Q: The target is Replication factor A protein 3 from Encephalitozoon.

Target sequence: MIFAISYSIPMHPLDVENYEGQDVTIIGRFESVEDGVVILKCMDKEIQVRHRSIESYKTGIVRVNGIVENGVVVENSVFPIGNEFDMETYGRFVAVAAKYQDLF

Starting minibinder: GDYEIEEEGDNLVLYMLVIIPDEKGGKPEVSMLKLVVDKKTEKIVEAPVVSFSPGDFEYIPNAINSPKRKPAIDEAMALVKEKLAQ

In silico complex, binder last:
Amino acid sequence: MIFAISYSIPMHPLDVENYEGQDVTIIGRFESVEDGVVILKCMDKEIQVRHRSIESYKTGIVRVNGIVENGVVVENSVFPIGNEFDMETYGRFVAVAAKYQDLF
Amino acid sequence: GDYEIEEEGDNLVLYMLVIIPDEKGGKPEVSMLKLVVDKKTEKIVEAPVVSFSPGDFEYIPNAINSPKRKPAIDEAMALVKEKLAQ
Repeated sequence: MIFAISYSIPMHPLDVENYEGQDVTIIGRFESVEDGVVILKCMDKEIQVRHRSIESYKTGIVRVNGIVENGVVVENSVFPIGNEFDMETYGRFVAVAAKYQDLF
Repeated sequence: GDYEIEEEGDNLVLYMLVIIPDEKGGKPEVSMLKLVVDKKTEKIVEAPVVSFSPGDFEYIPNAINSPKRKPAIDEAMALVKEKLAQ
């Protein structure tokens, strides 16, 4: 039973390996899918997501919560955000959040 | 606290980290406020917020009239006005 709504740590895409085993959140633009792996573009980096149901990637920008395993985000959930999103503000947030990981 | 101010054409742009403590001692809400202010009129052009809290994520495209965000916007505006006076 997953009764705890855990803090998914906002993941900085440059440092995916530093989040190994952690429950993370990534927001990115859907680029492609091949062999069960979605490519999300976040801050000019490509993040690999092992998806559960591709049908849930309904908009150009999605939020994915998942656990990092071997440098790949294994999806637990996905939320379609829409086709417009302030990626610059999000990117600055993620960069600063990396300095304050104890808050998450 | 943690903020940056940049010039962008006719605007000053502030990015500010906002931490809202949990009333019951749990993990806080952590957000990024962007405040865009016209240098001549000193009016807010836009104020989007990206916010993370336990089990939740919130994107507010324009927080200008948000009562919850008013203290942060007031603080951010004070910082922008201080910069304009320099």

All structures and outcomes here are computed predictions, with no measured affinities behind them. How does the binder fare in the first round, with K34Q and Y59R?

A: It ranks far lower than the start, which remains the incumbent. Before the change, the binder's Y59, on strand 5, rests against target F85 and D86, while K34, on strand 3, only grazes D86 and T89. The mutant cannot be placed reliably, so blaming the lost aromatic ring is only an inference.

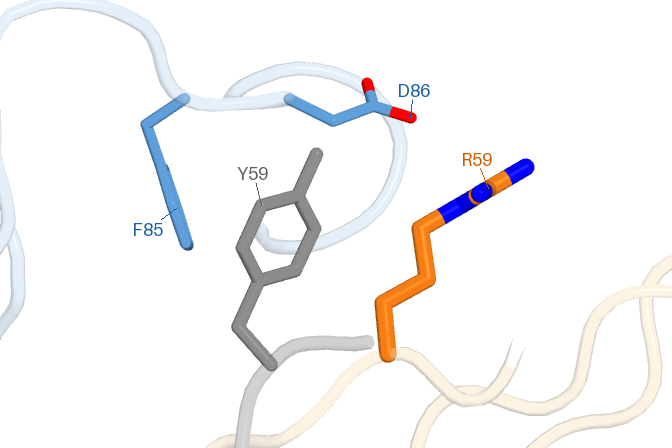
Y59R beside target F85 and D86, with the old side chain gray, the new one orange and target residues blue. Dashes in these pictures mark polar contacts in a single prediction; the discussion ignores those that don't recur across predictions.

Q: What about L17Q on strand 2 and V30T on strand 3?

A: Predicted affinity is essentially unchanged, and the incumbent stays. Position 17 keeps target V96 but loses F93 and Y100; position 30 keeps L103 and F104 but also loses F93. These positions seem to tolerate polar side chains of similar size.

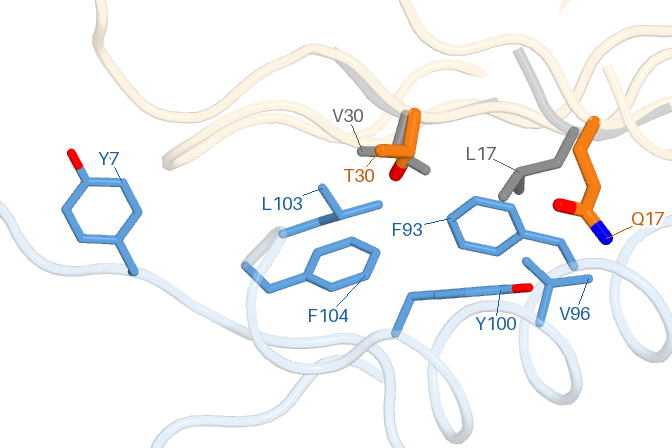
V30T and L17Q near target F93, V96, Y100, L103 and F104.

Q: How do F57L and E75K do?

A: The modelled interaction gets stronger, making this the new incumbent. On strand 5, F57 lies against target I27, R63 and F85. L57 instead meets T25, I27 and F93, and its backbone hydrogen-bonds to R63. Leucine may fit this largely hydrophobic patch more comfortably. Position 75, on the binder's helix, has no lasting target contact, though its contribution cannot be separated.

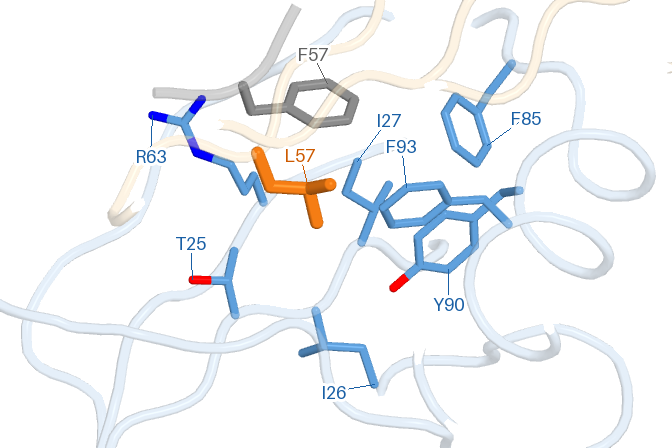
F57L among target T25, I27, R63, F85 and F93.

Q: What happens with E4R and Y59T?

A: Predicted affinity falls sharply, so neither is kept. On strand 1, E4 forms a salt bridge with target R92, which a positively charged arginine cannot replace. T59 still touches target F85 but loses tyrosine's contact with D86, including a hydrogen bond to its backbone. Either loss could matter.

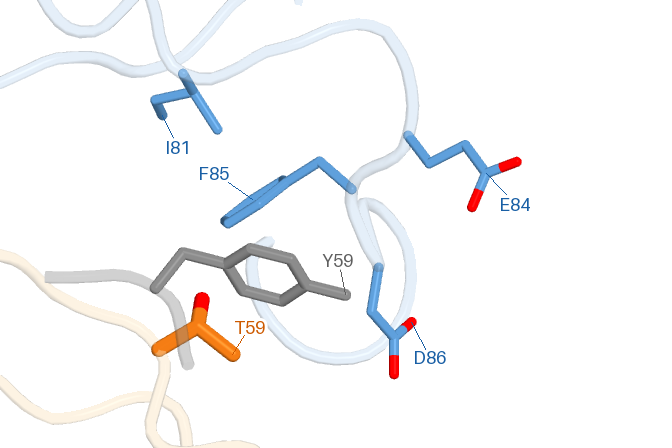
Y59T near target I81, E84, F85 and D86.

Q: And Y15E with P54E?

A: That pair scores below the incumbent. Y15, on strand 2, lies across target E88, T89 and R92. E15 forms a salt bridge to R92 but brings negative charge close to E88, and the binder's E6 loses its own bridge to R92, suggesting a poor trade. Loop position 54 touches target Y7 either way.

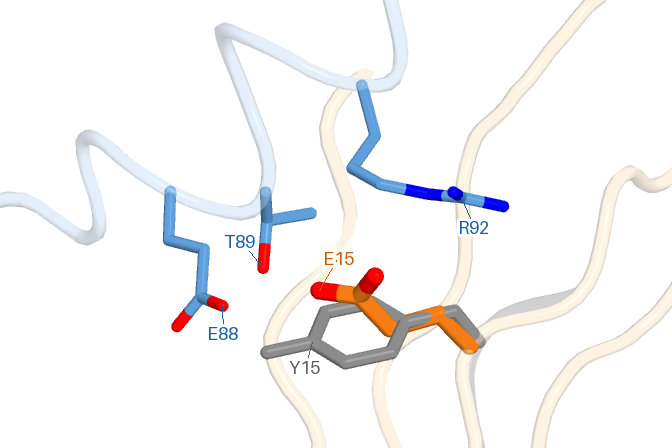
Y15E beside target E88, T89 and R92.

Q: What comes of S31R and V50A?

A: The design ranks far lower and is discarded. V50, on strand 4, nestles against target T89, Y90 and F93, whereas S31, on strand 3, only brushes F93. Alanine could leave a cavity and arginine could crowd the interface, but there is no dependable model of the mutant complex to tell.

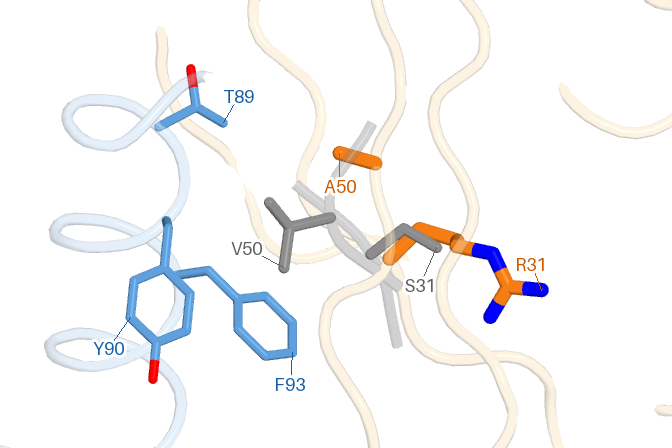
V50A and S31R with target T89, Y90 and F93.

Q: How does the round with M32F and F52I go?

A: It scores far below the incumbent, with its placement uncertain. M32, on strand 3, contacts target T89, R92 and F93, and F52, on strand 4, reaches S8, I9, P10, F93 and F104. Both replacements are hydrophobic, so shape may be the difficulty: a flexible chain becomes a ring, and a ring becomes a branched chain.

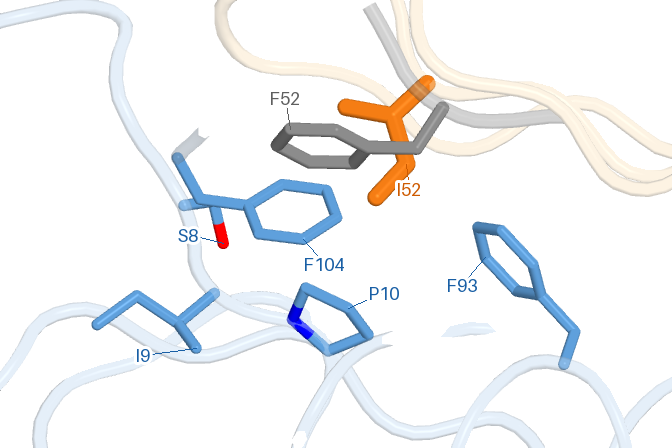
F52I among target S8, I9, P10, F93 and F104.

Q: What do L57G and Y59V do?

A: The modelled interaction gets much weaker, and both are dropped. G57 loses target T25, I27, F93 and the bond to R63, merely skimming F85, while V59 holds no stable contact. The binder also shifts position, plausibly because strand 5 has lost its anchors.

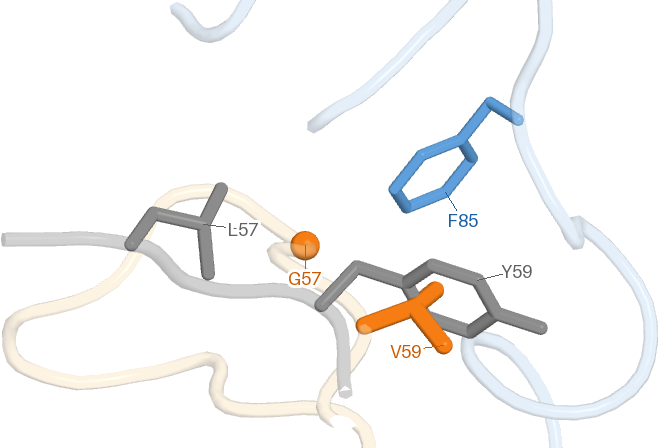
L57G and Y59V near target F85, with the earlier binder overlaid on the new pose.

Q: And M32F paired with Y59I?

A: It is predicted to bind far worse, so the incumbent stands. F32 keeps target F93 and gains V96 but gives up T89 and R92. I59 touches I81 and F85 but loses D86, and its side chain cannot hydrogen-bond. The new hydrophobic contacts apparently do not compensate.

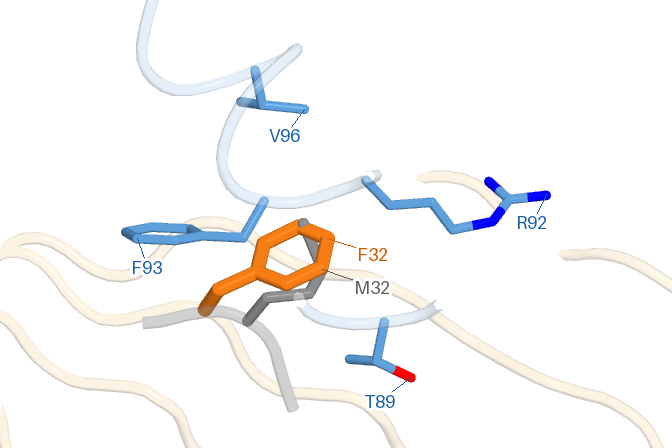
M32F beside target T89, R92, F93 and V96.

Q: What about K43E and L57F?

A: Predicted affinity falls, and neither is retained. Loop position 43 has no steady hold on the target in either form. Restoring F57 loses target T25 and F93, along with the hydrogen bonds from binder position 57 to R63 and from Y59 to D86. With K75 still present, this points to leucine as the source of the earlier gain, although K43E clouds the comparison.

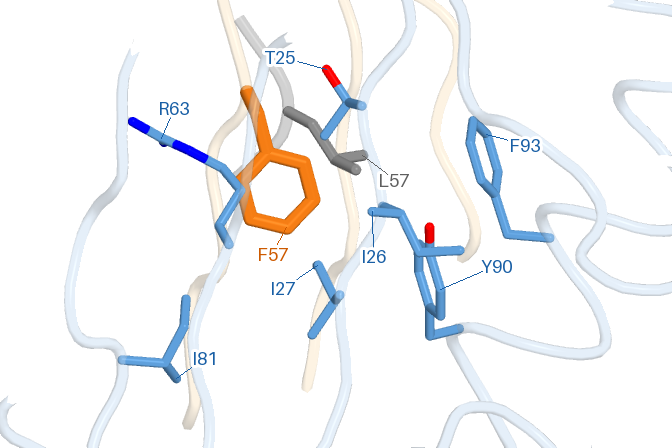
L57F among target T25, I27, R63 and F93.

Q: How do Y15F and F52H fare?

A: They rank higher and both enter the incumbent. F15 keeps target E88, T89 and R92, so the hydroxyl looks dispensable. H52 retains P10, F93 and F104 and adds a hydrogen bond to the backbone of S8. A ring with polar atoms may suit this target loop, though neither mutation is tested alone.

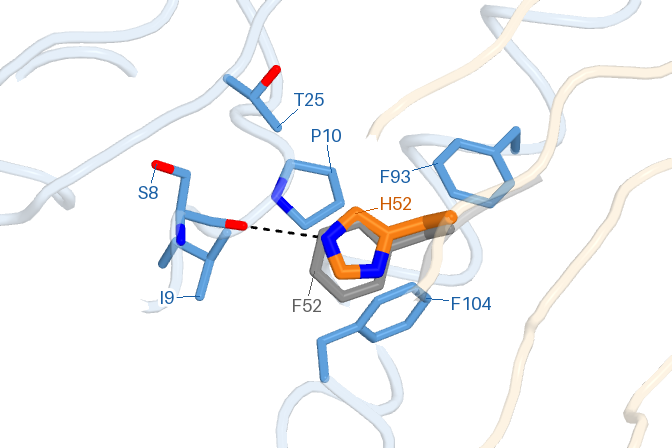
F52H near target S8, I9, P10, F93 and F104.

Q: What follows from the loop mutations D56G and I64L?

A: Predicted affinity rises, and both are carried forward. G56 gives up a salt bridge with target R63, and position 64 makes no persistent contact before or after. The binder's K27 moves its hydrogen bond from the backbone of target D102 to that of F104. These contacts do not explain the gain.

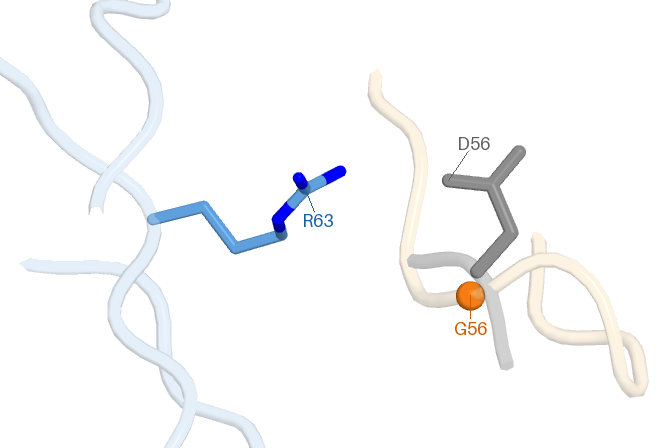
D56G beside target R63.

Q: And S31T with V50T?

A: This design scores far below the incumbent. T31 loses a faint contact with target F93, and T50 keeps Y90 and F93 but loses T89. Threonine is shaped like valine, so burying its hydroxyl against aromatic rings may be the cost, but S31T could share the blame.

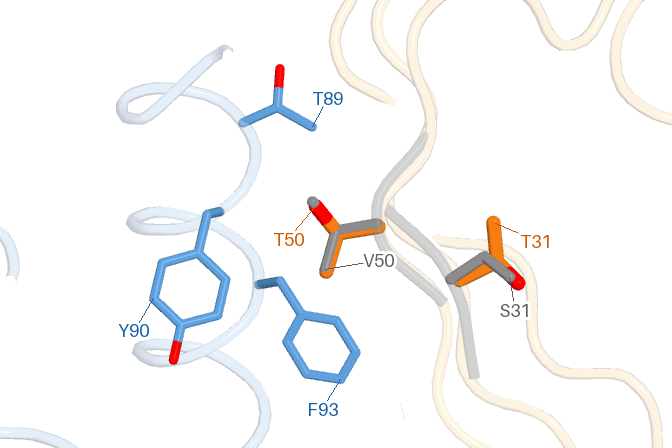
V50T and S31T with target T89, Y90 and F93.

Q: What happens with S53D and L57Q?

A: The modelled interaction gets weaker, and the incumbent holds. Position 53, on strand 4, trades a light touch on target Y7 for one on R63. Q57 loses leucine's contacts with T25, I26, I27 and F93 and the bond to R63, consistent with a polar amide suiting this patch poorly.

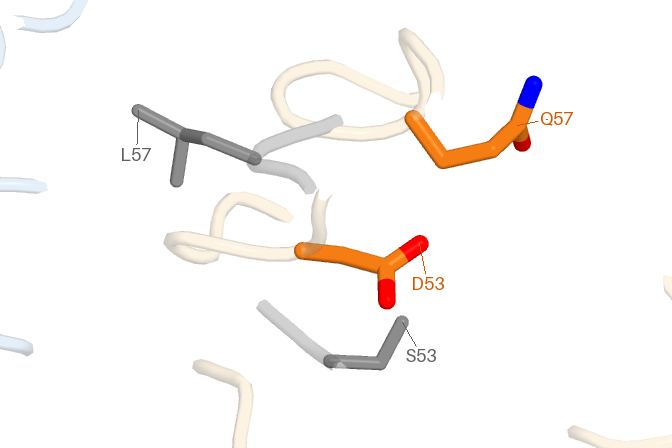
L57Q and S53D, with the earlier binder overlaid on the new pose.

Q: How do M32F and Y59I do on the present incumbent?

A: Again they rank far lower and are rejected. They remove the methionine lying against target T89, R92 and F93 and the tyrosine meeting I81, F85 and D86. This time the complex is too uncertain to show new contacts.

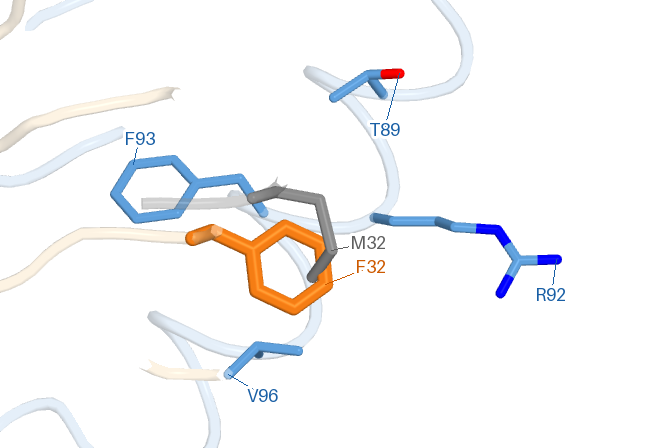
M32F near target T89, R92, F93 and V96.

Q: What about I19W and Y59W?

A: Predicted affinity falls steeply, so neither stays. On strand 2, W19 makes fuller contact with target L103, but the binder's V30 loses that residue. W59 keeps target I81 and F85 while losing D86 and the hydrogen bond. An aromatic ring alone may not suffice at 59, or the added bulk may disturb neighbors.

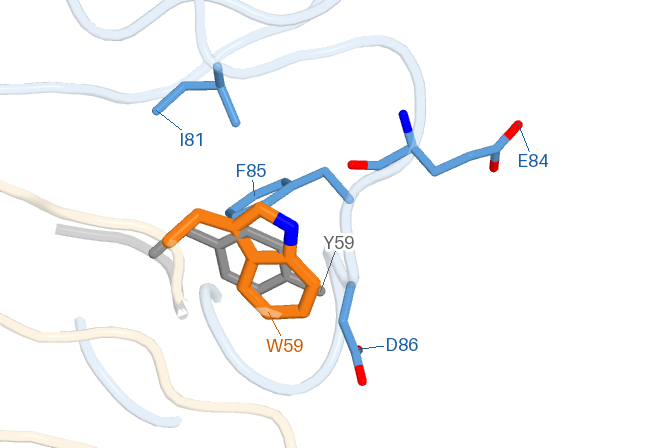
Y59W beside target I81, E84, F85 and D86.

Q: And P28A with L57V?

A: The pair is predicted to bind far worse and is set aside. A28 loses the loop proline's contact with target L103. V57 keeps T25, F93 and the bond to R63 but exchanges I26 and I27 for P10. Shorter reach at 57 or a looser loop could be responsible.

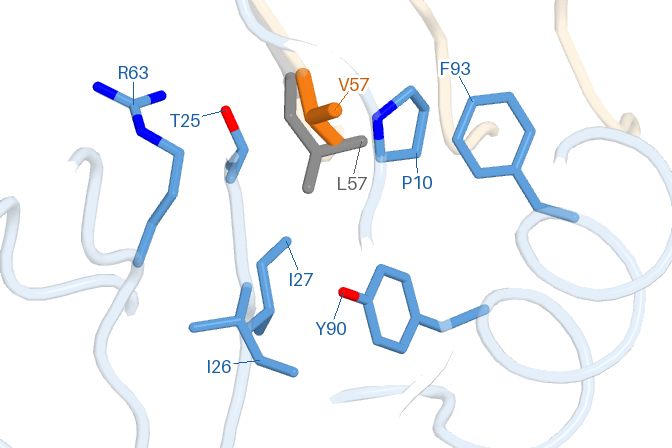
L57V among target P10, T25, I26, I27, R63 and F93.

Q: Which design ranks highest overall?

A: The one carrying Y15F, F52H, D56G, F57L, I64L and E75K. It scores far above the start, and its interface is predicted with confidence.

Final sequence: GDYEIEEEGDNLVLFMLVIIPDEKGGKPEVSMLKLVVDKKTEKIVEAPVVSHSPGGLEYIPNALNSPKRKPAIDKAMALVKEKLAQ

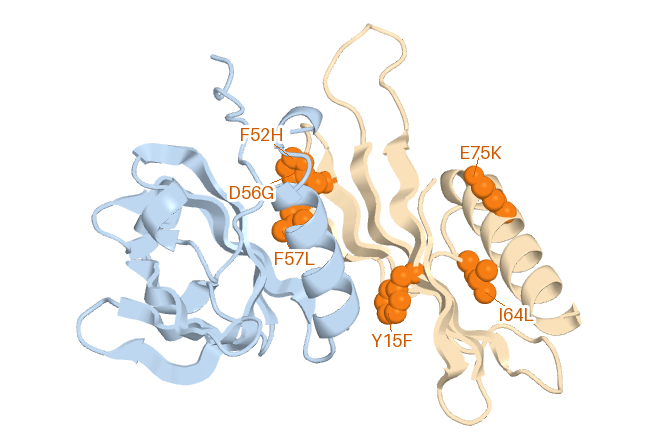
The final complex, with the target pale blue, the binder pale orange and side chains that differ from the start as orange spheres.

Q: What does this target want from a binder?

A: The predictions favor closely fitting hydrophobic side chains around target F93: flexible methionine at binder position 32, valine at 50 and leucine at 57. On either side they favor rings that also hydrogen-bond to the target backbone, H52 to S8 and Y59 to D86. Target R92 is met by the binder's F15 ring and acidic E4 and E6, while K27 and P28 hold the target's tail at F104 and L103.

Binder positions 17 and 30 tolerate some polarity. The predictions disfavor designs that replace Y59, put a ring at 32, make 50 or 57 smaller or polar, reverse the charge at 4 or put an acid at 15. Because the mutations come in pairs, each single-position preference remains an inference.